Q: The target is Xenopus apoptosis-associated speck-like protein containing a CARD: MGLQQSKMLPTKTADDLINKLPRSTLRETLVKTLEMLGRGQFNEFKERLSGWDVSPGYERIPMGSLQGADVGKVADLIIDYYKNSYGVKVTLGVLGAIGAKSAANHLEKIKEMSL

The starting nanobody, numbered sequentially along its chain, is: EVQLQASGGGFVQPGGSLRLSCAASGATSNTLISGWFRQAPGKEREFVSAIFEFLGGYHYYADSVKGRFTISRDNSKNTVYLQMNSLRAEDTATYYCAWGGSRRSGSPFDYWGQGTQVTVSS

Co-folded model of the target and the binder:
């Protein structure tokens, strides 16, 4: 018999903690991140988000939902479509793709929640 | 550099209360996270509670202390508190405060206090 209890004391990963965040906390974090974008970058973010190659089991956010949306609405859509952990992953990917380094670095700190 | 001074530990009967303090000195202006851990003899250090400043001051608690412990901060004193109510024997441990201001290692916490002993016994 191998050791059946080698992982009985859980280590909190960043994904586990992100998934436990209240919606309001995650929403505020996303809004603050997106507010770091200039107007042109924010428009580019929305375009890339609508075309993002999402994982199987997820749907793309239609561009029609993103047109005219402010940072709050975009944050809500990310959480609605992708939930906590995957929503953060998609947001980081899109920020990277548009070269928004300061915003990406800001949001990346959420992965340091490993306790 | 940040220096942490933990205090407030002691002996208390089950059901009692204690308030731990962690005073920080030095370059604390960029605090990202602050919190408390504990370690009982023969056990690994475990997380107790934290304030995630970079998440708007989100307070997080380990399940074992939720509802009984309250974390708070007084920014004017650069001090984090842990109010411990309804104490149980299993809360007996050395309590360590920890602080993270800038990510320069693999851990979110850059600085650790020496610890303060909490003993809950009849």
């Amino acid at each position: 018999m191998g050791l059946q209890q080698s992982k009985m004391l859980p280590t909190k990963t960043a994904d586990d903690l992100i998934n436990k965040l209240p919606r309001s906390t995650l929403r505020e974090t996303l809004v603050k991140t997106l507010e770091m974008l200039g107007r042109g970058q924010f428009n580019e973010f929305k375009e890339r988000l609508s075309g993002w190659d999402v994982s199987p089991g997820y749907e793309r956010i239609p561009m029609g939902s993103l047109q005219g949306a402010d940072v709050g609405k975009v944050a809500d859509l990310i959480i609605d479509y992708y939930k906590n952990s995957y929503g953060v992953k998609v947001t980081l990917g899109v920020l990277g793709a548009i070269g928004a380094k300061s915003a990406a670095n800001h949001l990346e700190k959420i992965k340091e929640m490993s306790l | 550099e940040v220096q942490l001074q933990a205090s407030g530990g002691g002996f208390v009967q089950p059901g009692g209360s204690l308030r731990l303090s962690c005073a920080a000195s030095g370059a604390t202006s960029n605090t990202l996270i602050s919190g408390w851990f504990r370690q009982a003899p023969g056990k690994e250090r475990e997380f107790v509670s934290a304030i995630f400043e970079f998440l708007g001051g989100y307070h997080y608690y380990a399940d074992s202390v939720k509802g009984r412990f309250t974390i708070s901060r007084d920014n004017s004193k650069n001090t984090v508190y842990l109010q411990m109510n309804s104490l149980r024997a299993e809360d007996t441990a050395t309590y360590y405060c920890a602080w993270g201001g800038s990510r320069r290692s693999g851990s979110p916490f850059d600085y650790w206090g020496q610890g303060t002993q909490v003993t809950v016994s009849s």

All structures and binding effects discussed here are computed, not measured.

What's the verdict on F52L in the binder?

A: Unfavourable, with weaker predicted binding. Phe52 in CDR2 rests against the target's Met113 and Leu115, and with leucine the binder has no reliable placement. The smaller side chain probably covers this hydrophobic pair less well. The starting design remains the running best.

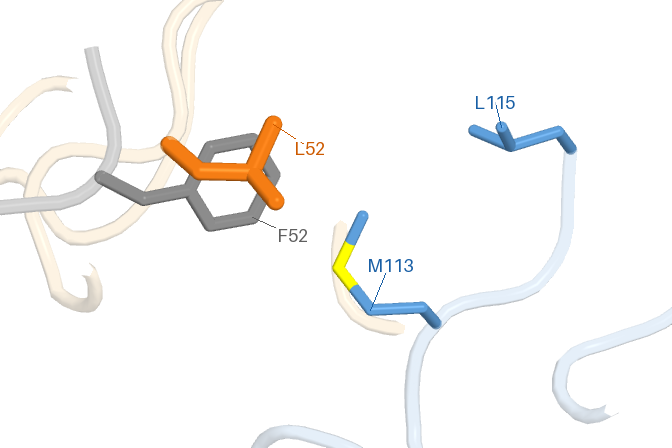
F52L, with the old side chain gray, the new one orange, and target Met113 and Leu115 blue. Dashes in these pictures mark polar contacts in a single prediction; the text follows the consensus of the predictions, so the two can differ.

Q: Does Y58W disrupt the binder's association with the target?

A: No, association is predicted to improve, and this becomes the running best. Tyr58 in CDR2 meets target Leu21, Pro22 and Thr25, while tryptophan meets Leu21 and Pro22. It gains no partner, but its broader ring may cover those nonpolar residues better.

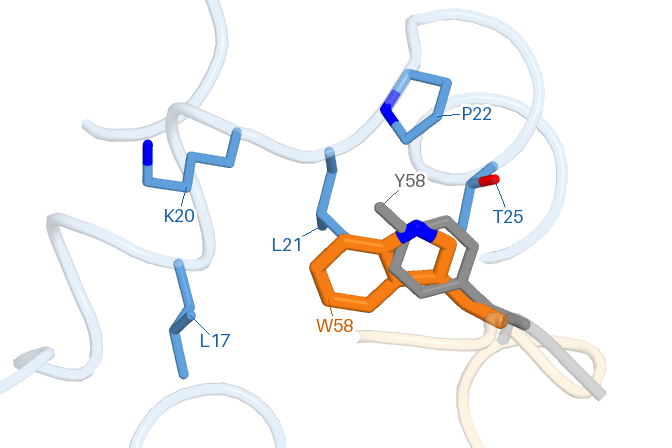
Y58W beside target Leu21, Pro22 and Thr25.

Q: What is the net effect of adding L55P+R103K+S107E to the running best?

A: A large predicted loss in binding, so the set is dropped. Leu55 in CDR2 sits against target Leu21, Thr29, Ile110 and Met113, whereas Arg103 and Ser107 in CDR3 have no lasting contacts. The variant cannot be placed with confidence. Proline could remove packing and distort the loop, but the trial doesn't separate the replacements.

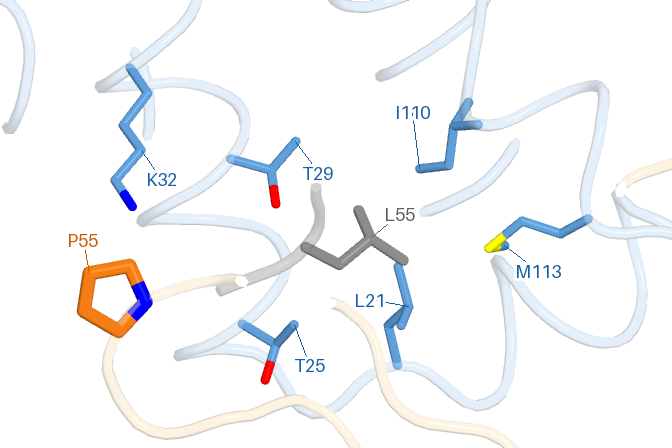
L55P laid onto the earlier pose, near target Leu21, Thr29, Ile110 and Met113.

Q: What's the verdict on I33M+S34T+P108R?

A: Favourable: modelled binding improves, and all three carry forward. In CDR1, Met33 reaches target Met113 where isoleucine has no steady partner, and position 34 stays out of contact. In CDR3, Pro108 only grazes target Glu112 and Ser114, while arginine settles against Ser114. Longer side chains may help, though none can take the credit alone.

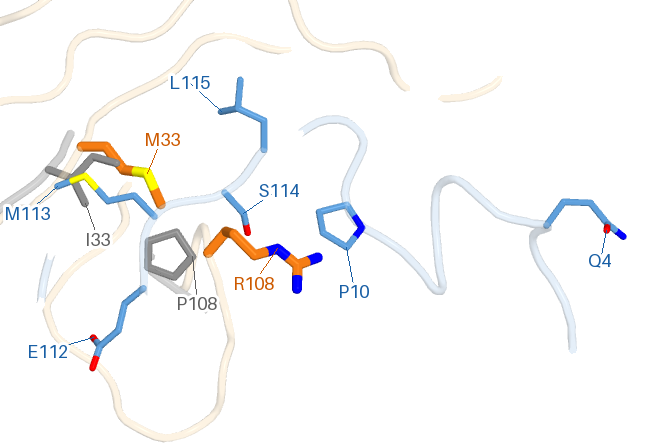
P108R and I33M with target Glu112, Met113, Ser114 and Leu115.

Q: Does F54S+R103N+F109Y disrupt association?

A: Yes, severely in the prediction, so the running best stands. Phe54 in CDR2 lies against target His106, Lys109 and Ile110. In CDR3, Arg103 makes a backbone hydrogen bond to target Glu112, and Phe109 touches target Leu115. No dependable complex emerges for the variant. Trading a large ring for a small, polar serine is a plausible cause, though the other replacements may contribute.

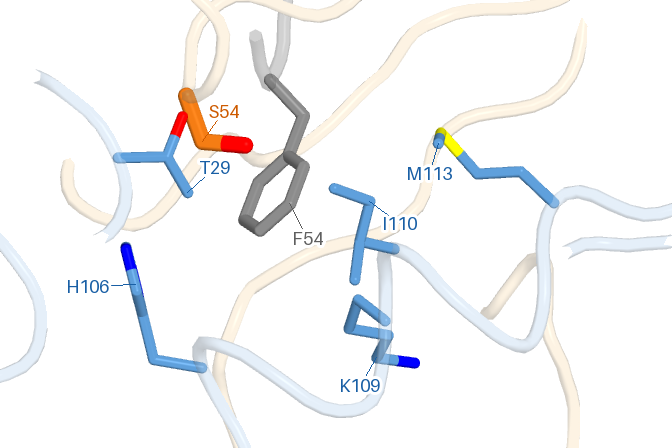
F54S near target His106, Lys109 and Ile110.

Q: What is the net effect of G100I?

A: A net gain in computed binding, making it the running best. Neither glycine nor isoleucine at this CDR3 position holds a target contact. Elsewhere, binder Met33 gains target Leu115, binder Phe109 loses it, and binder Arg108 switches from packing against target Ser114 to hydrogen bonding with its backbone. The benefit looks indirect, perhaps because a branched residue restricts a loop that glycine leaves flexible.

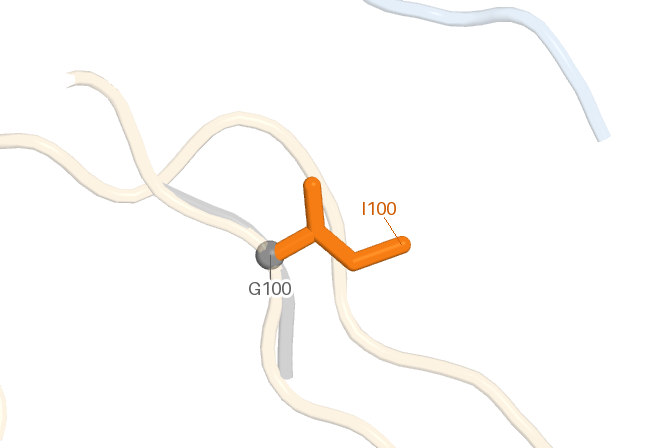
G100I, with no target residue near enough to be drawn.

Q: What's the verdict on F54S+L55M+G106K?

A: Unfavourable, with much weaker predicted binding, and it isn't kept. The binder's Phe54 and Leu55 together cover target Leu21, Thr29, His106, Lys109, Ile110 and Met113, while Gly106 in CDR3 just brushes target Glu112. The variant has no clear binding position, possibly because two neighbouring hydrophobic anchors change at once.

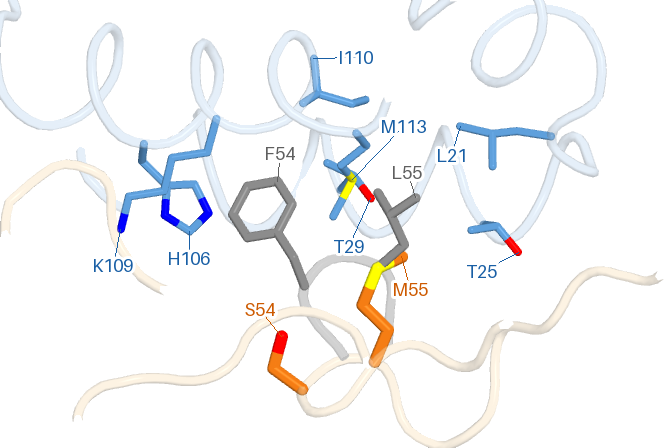
L55M and F54S laid onto the earlier pose, with target Leu21, His106, Ile110 and Met113.

Q: Does R103P+S105T+F109I disrupt association?

A: No, the prediction has association strengthening, and the set joins the running best. None of the three outgoing CDR3 residues has a steady contact at this stage, nor do Pro103 and Ile109. Thr105, however, hydrogen bonds to the backbone of target Asn105 and nestles against that residue, Glu108 and Lys109. Binder Ser102 and Gly106 gain backbone hydrogen bonds to target Lys109 and Glu112 respectively, while binder Leu32 leaves that lysine. Threonine's extra methyl group and proline's rigidity may together seat the loop along the target helix.

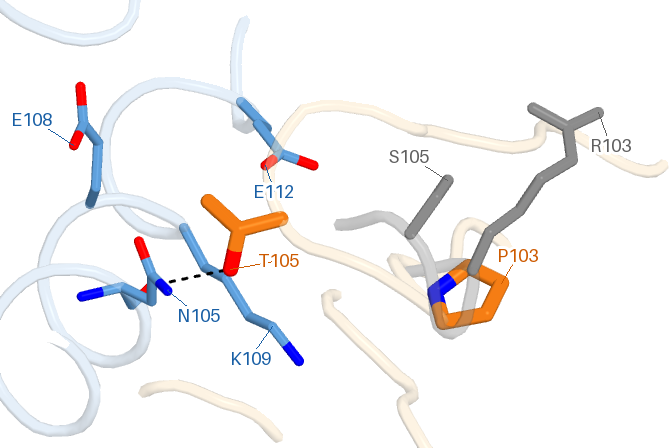
S105T and R103P, with the old binder laid onto the new pose, beside target Asn105, Glu108, Lys109 and Glu112.

Q: What is the net effect when the running best takes F54H?

A: A large loss in modelled binding, so phenylalanine stays. Its packing against target His106, Lys109 and Ile110 gives way to an uncertain placement of the binder. Histidine is also a flat ring but is smaller and more polar, which suggests that this site needs hydrophobic surface.

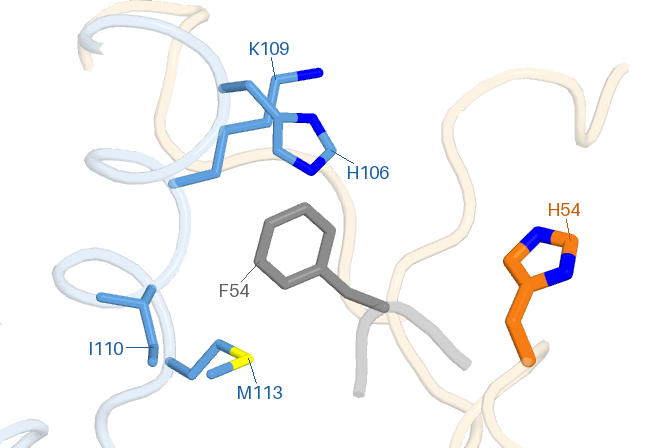
F54H laid onto the earlier pose, near target His106, Lys109, Ile110 and Met113.

Q: What's the verdict on R104H?

A: Neutral. Predicted binding is about the same, and the running best keeps arginine. Arg104 in CDR3 only skims target Glu112, and histidine has no regular partner, so there seems to be little to lose.

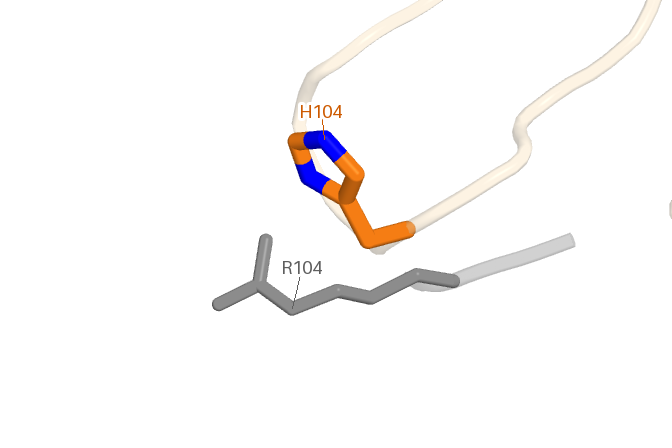
R104H, with no target residue close enough to show.

Q: Does L32Q+F54Y+L55F disrupt association?

A: Yes, it is expected to be badly disrupted, and the set is discarded. Leu32 in CDR1 leans on target Glu112 and Met113, while binder Phe54 and Leu55 meet around target Ile110. The variant finds no convincing fit. Glutamine and tyrosine add polar groups, and phenylalanine adds bulk, any of which could upset close nonpolar packing.

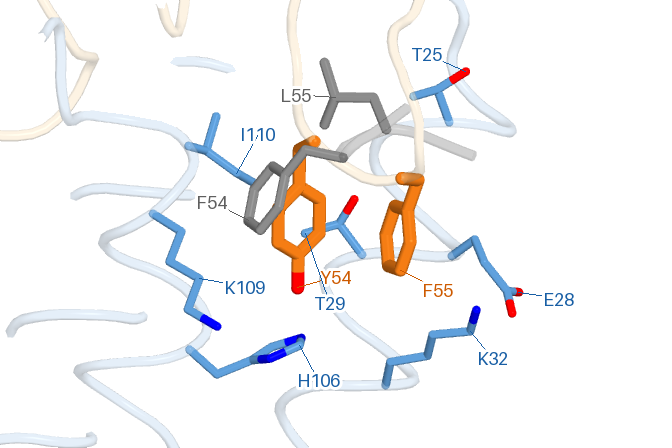
L55F and F54Y with target Thr29, His106, Lys109 and Ile110.

Q: What is the net effect of F54V+L55I+T105S?

A: A net loss in predicted binding, leaving the running best as it is. Binder Val54 keeps target Lys109 and Ile110 but misses His106. Binder Ile55 keeps target Leu21, Thr29 and Ile110 but misses Met113. Binder Ser105 gives up threonine's hydrogen bond and packing, merely grazing target Glu112. The binder's Leu32 and Met33 also lose target Met113, and its Ser102 stops packing against target Lys109. Similar chemistry apparently isn't enough without the same reach and shape.

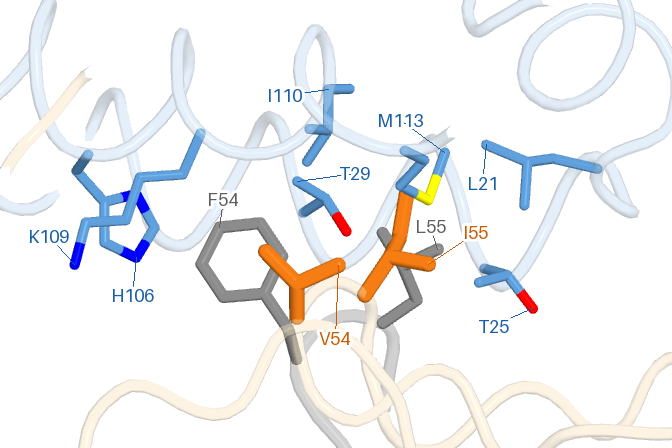
L55I and F54V among target Leu21, Thr29, His106, Ile110 and Met113.

Q: What's the verdict on L55E+R104K+S107H?

A: Strongly unfavourable, with far weaker computed binding, so nothing carries forward. Binder Arg104 and Ser107 hardly reach target Glu112, whereas binder Leu55 lies among target Leu21, Thr29, Ile110 and Met113. The variant's placement is unreliable. Putting a charge into that largely nonpolar patch is the likeliest reason, though it isn't tested alone.

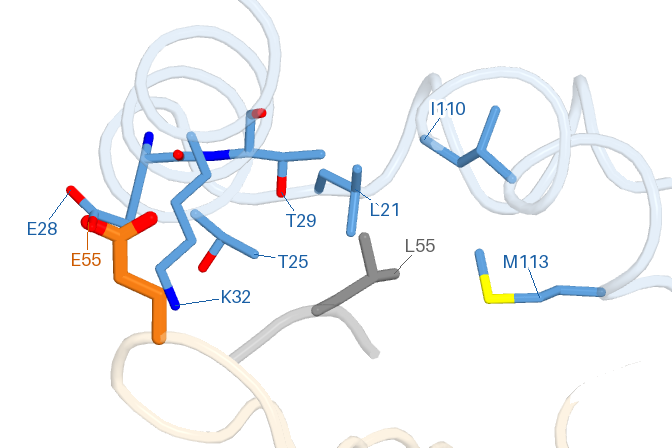
L55E laid onto the earlier pose, with target Leu21, Thr29, Ile110 and Met113.

Q: Does F54R+L55M+R108G disrupt association?

A: Yes, the predicted disruption is large, and the running best holds. Besides altering both CDR2 residues around target Ile110, this removes the side chain of binder Arg108, which now hydrogen bonds to target Glu112 and Ser114. No trustworthy arrangement results. Both the new charge at binder position 54 and the loss of those bonds could matter.

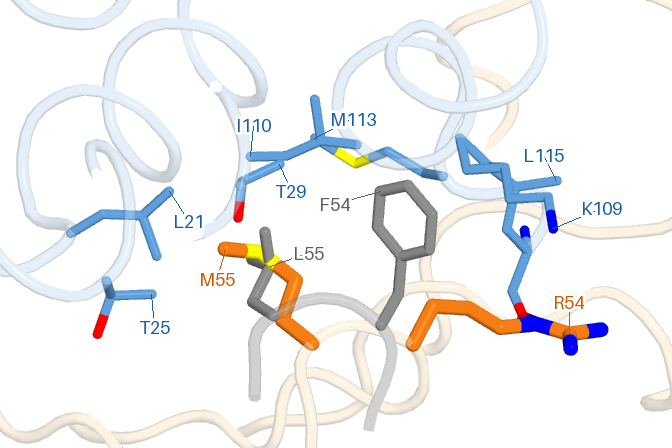
L55M and F54R near target Leu21, Lys109, Ile110 and Met113.

Q: What is the net effect of F54I?

A: A net loss in expected binding, so it isn't adopted. Like valine, isoleucine retains target Lys109 and Ile110 but loses His106. Binder Met33 also slips off target Met113, binder Leu55 leaves target Ile110, and binder Thr105 loses its hydrogen bond. The cost is smaller than with histidine, suggesting that hydrophobicity preserves part of the fit and the phenyl ring completes it.

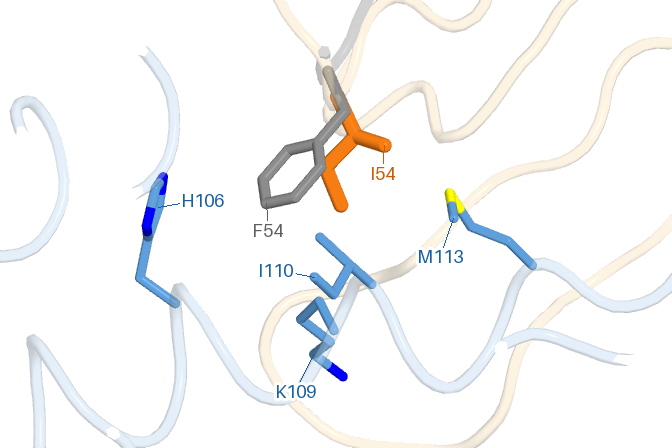
F54I beside target His106, Lys109, Ile110 and Met113.

Q: What's the verdict on W58Y?

A: Unfavourable, with far weaker predicted binding, so tryptophan stays. In the running best, Trp58 spans target Lys20, Leu21, Pro22 and Thr25, and restoring tyrosine leaves the binder's position unresolved. The replacements in both directions thus point to a preference for the larger ring.

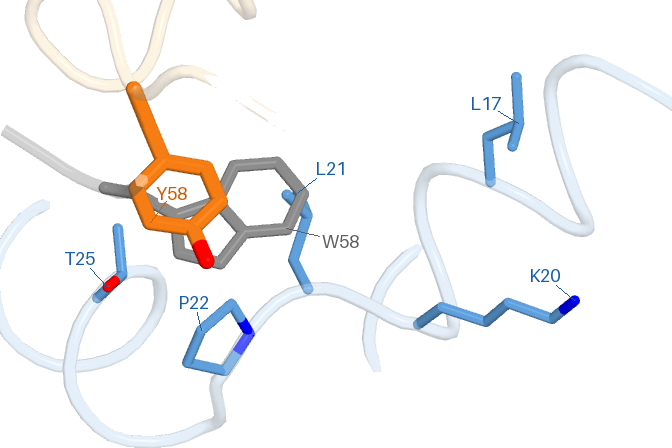
W58Y with target Lys20, Leu21, Pro22 and Thr25.

Q: Does R108N disrupt association?

A: Yes, modelled association falls sharply, and arginine is kept. Binder Arg108 hydrogen bonds to the backbones of target Glu112 and Ser114, bonds to that serine's side chain and rests against the glutamate. Asparagine, shorter and uncharged, holds none of these, presumably for lack of reach. Binder Met33 and Ser102 also lose target Met113 and Lys109 respectively. New contacts from binder Arg45, Pro103 and Arg104 to target Met8, Glu112 and Asn105 respectively don't appear to compensate.

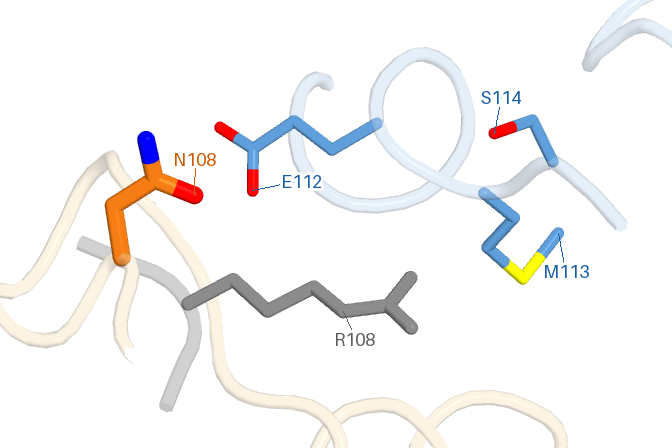
R108N near target Glu112, Met113 and Ser114.

Q: Which design is best overall?

A: The one carrying I33M+S34T+Y58W+G100I+R103P+S105T+P108R+F109I. It is predicted to bind far better than the start, with a confidently modelled interface. Its sequence is: EVQLQASGGGFVQPGGSLRLSCAASGATSNTLMTGWFRQAPGKEREFVSAIFEFLGGWHYYADSVKGRFTISRDNSKNTVYLQMNSLRAEDTATYYCAWIGSPRTGSRIDYWGQGTQVTVSS

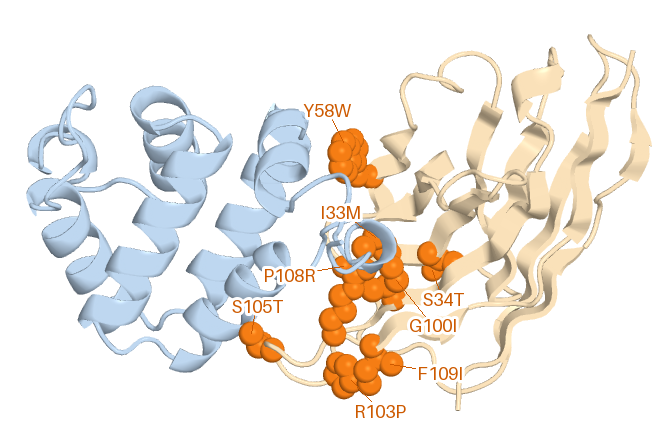
The final complex, with the target pale blue, the binder pale orange and side chains that differ from the start as orange spheres.

Q: What does this target want from a binder?

A: The predictions favour a closely fitted hydrophobic CDR2. That means Phe52 on target Leu17, Met113 and Leu115, Phe54 on target His106, Lys109 and Ile110, and the broad Trp58 over target Lys20, Leu21, Pro22 and Thr25. Binder Leu55 bridges target Leu21, Thr29, Ile110 and Met113, and every variant replacing it fares worse, though it never changes alone. Around this core, the binder's Leu32, Met33 and framework residues Phe47 and Tyr60 add cover for target Met113 and Leu115.

In CDR3, they favour hydrogen bonding: a long arginine at 108 reaching target Glu112 and Ser114, with the binder's Ser102, Thr105 and Gly106 lying along the target helix. Binder Ile100 seems to help without touching the target.

They argue against smaller side chains at binder positions 52, 54, 58 and 108, polar ones at 54, and probably charge or proline at 55.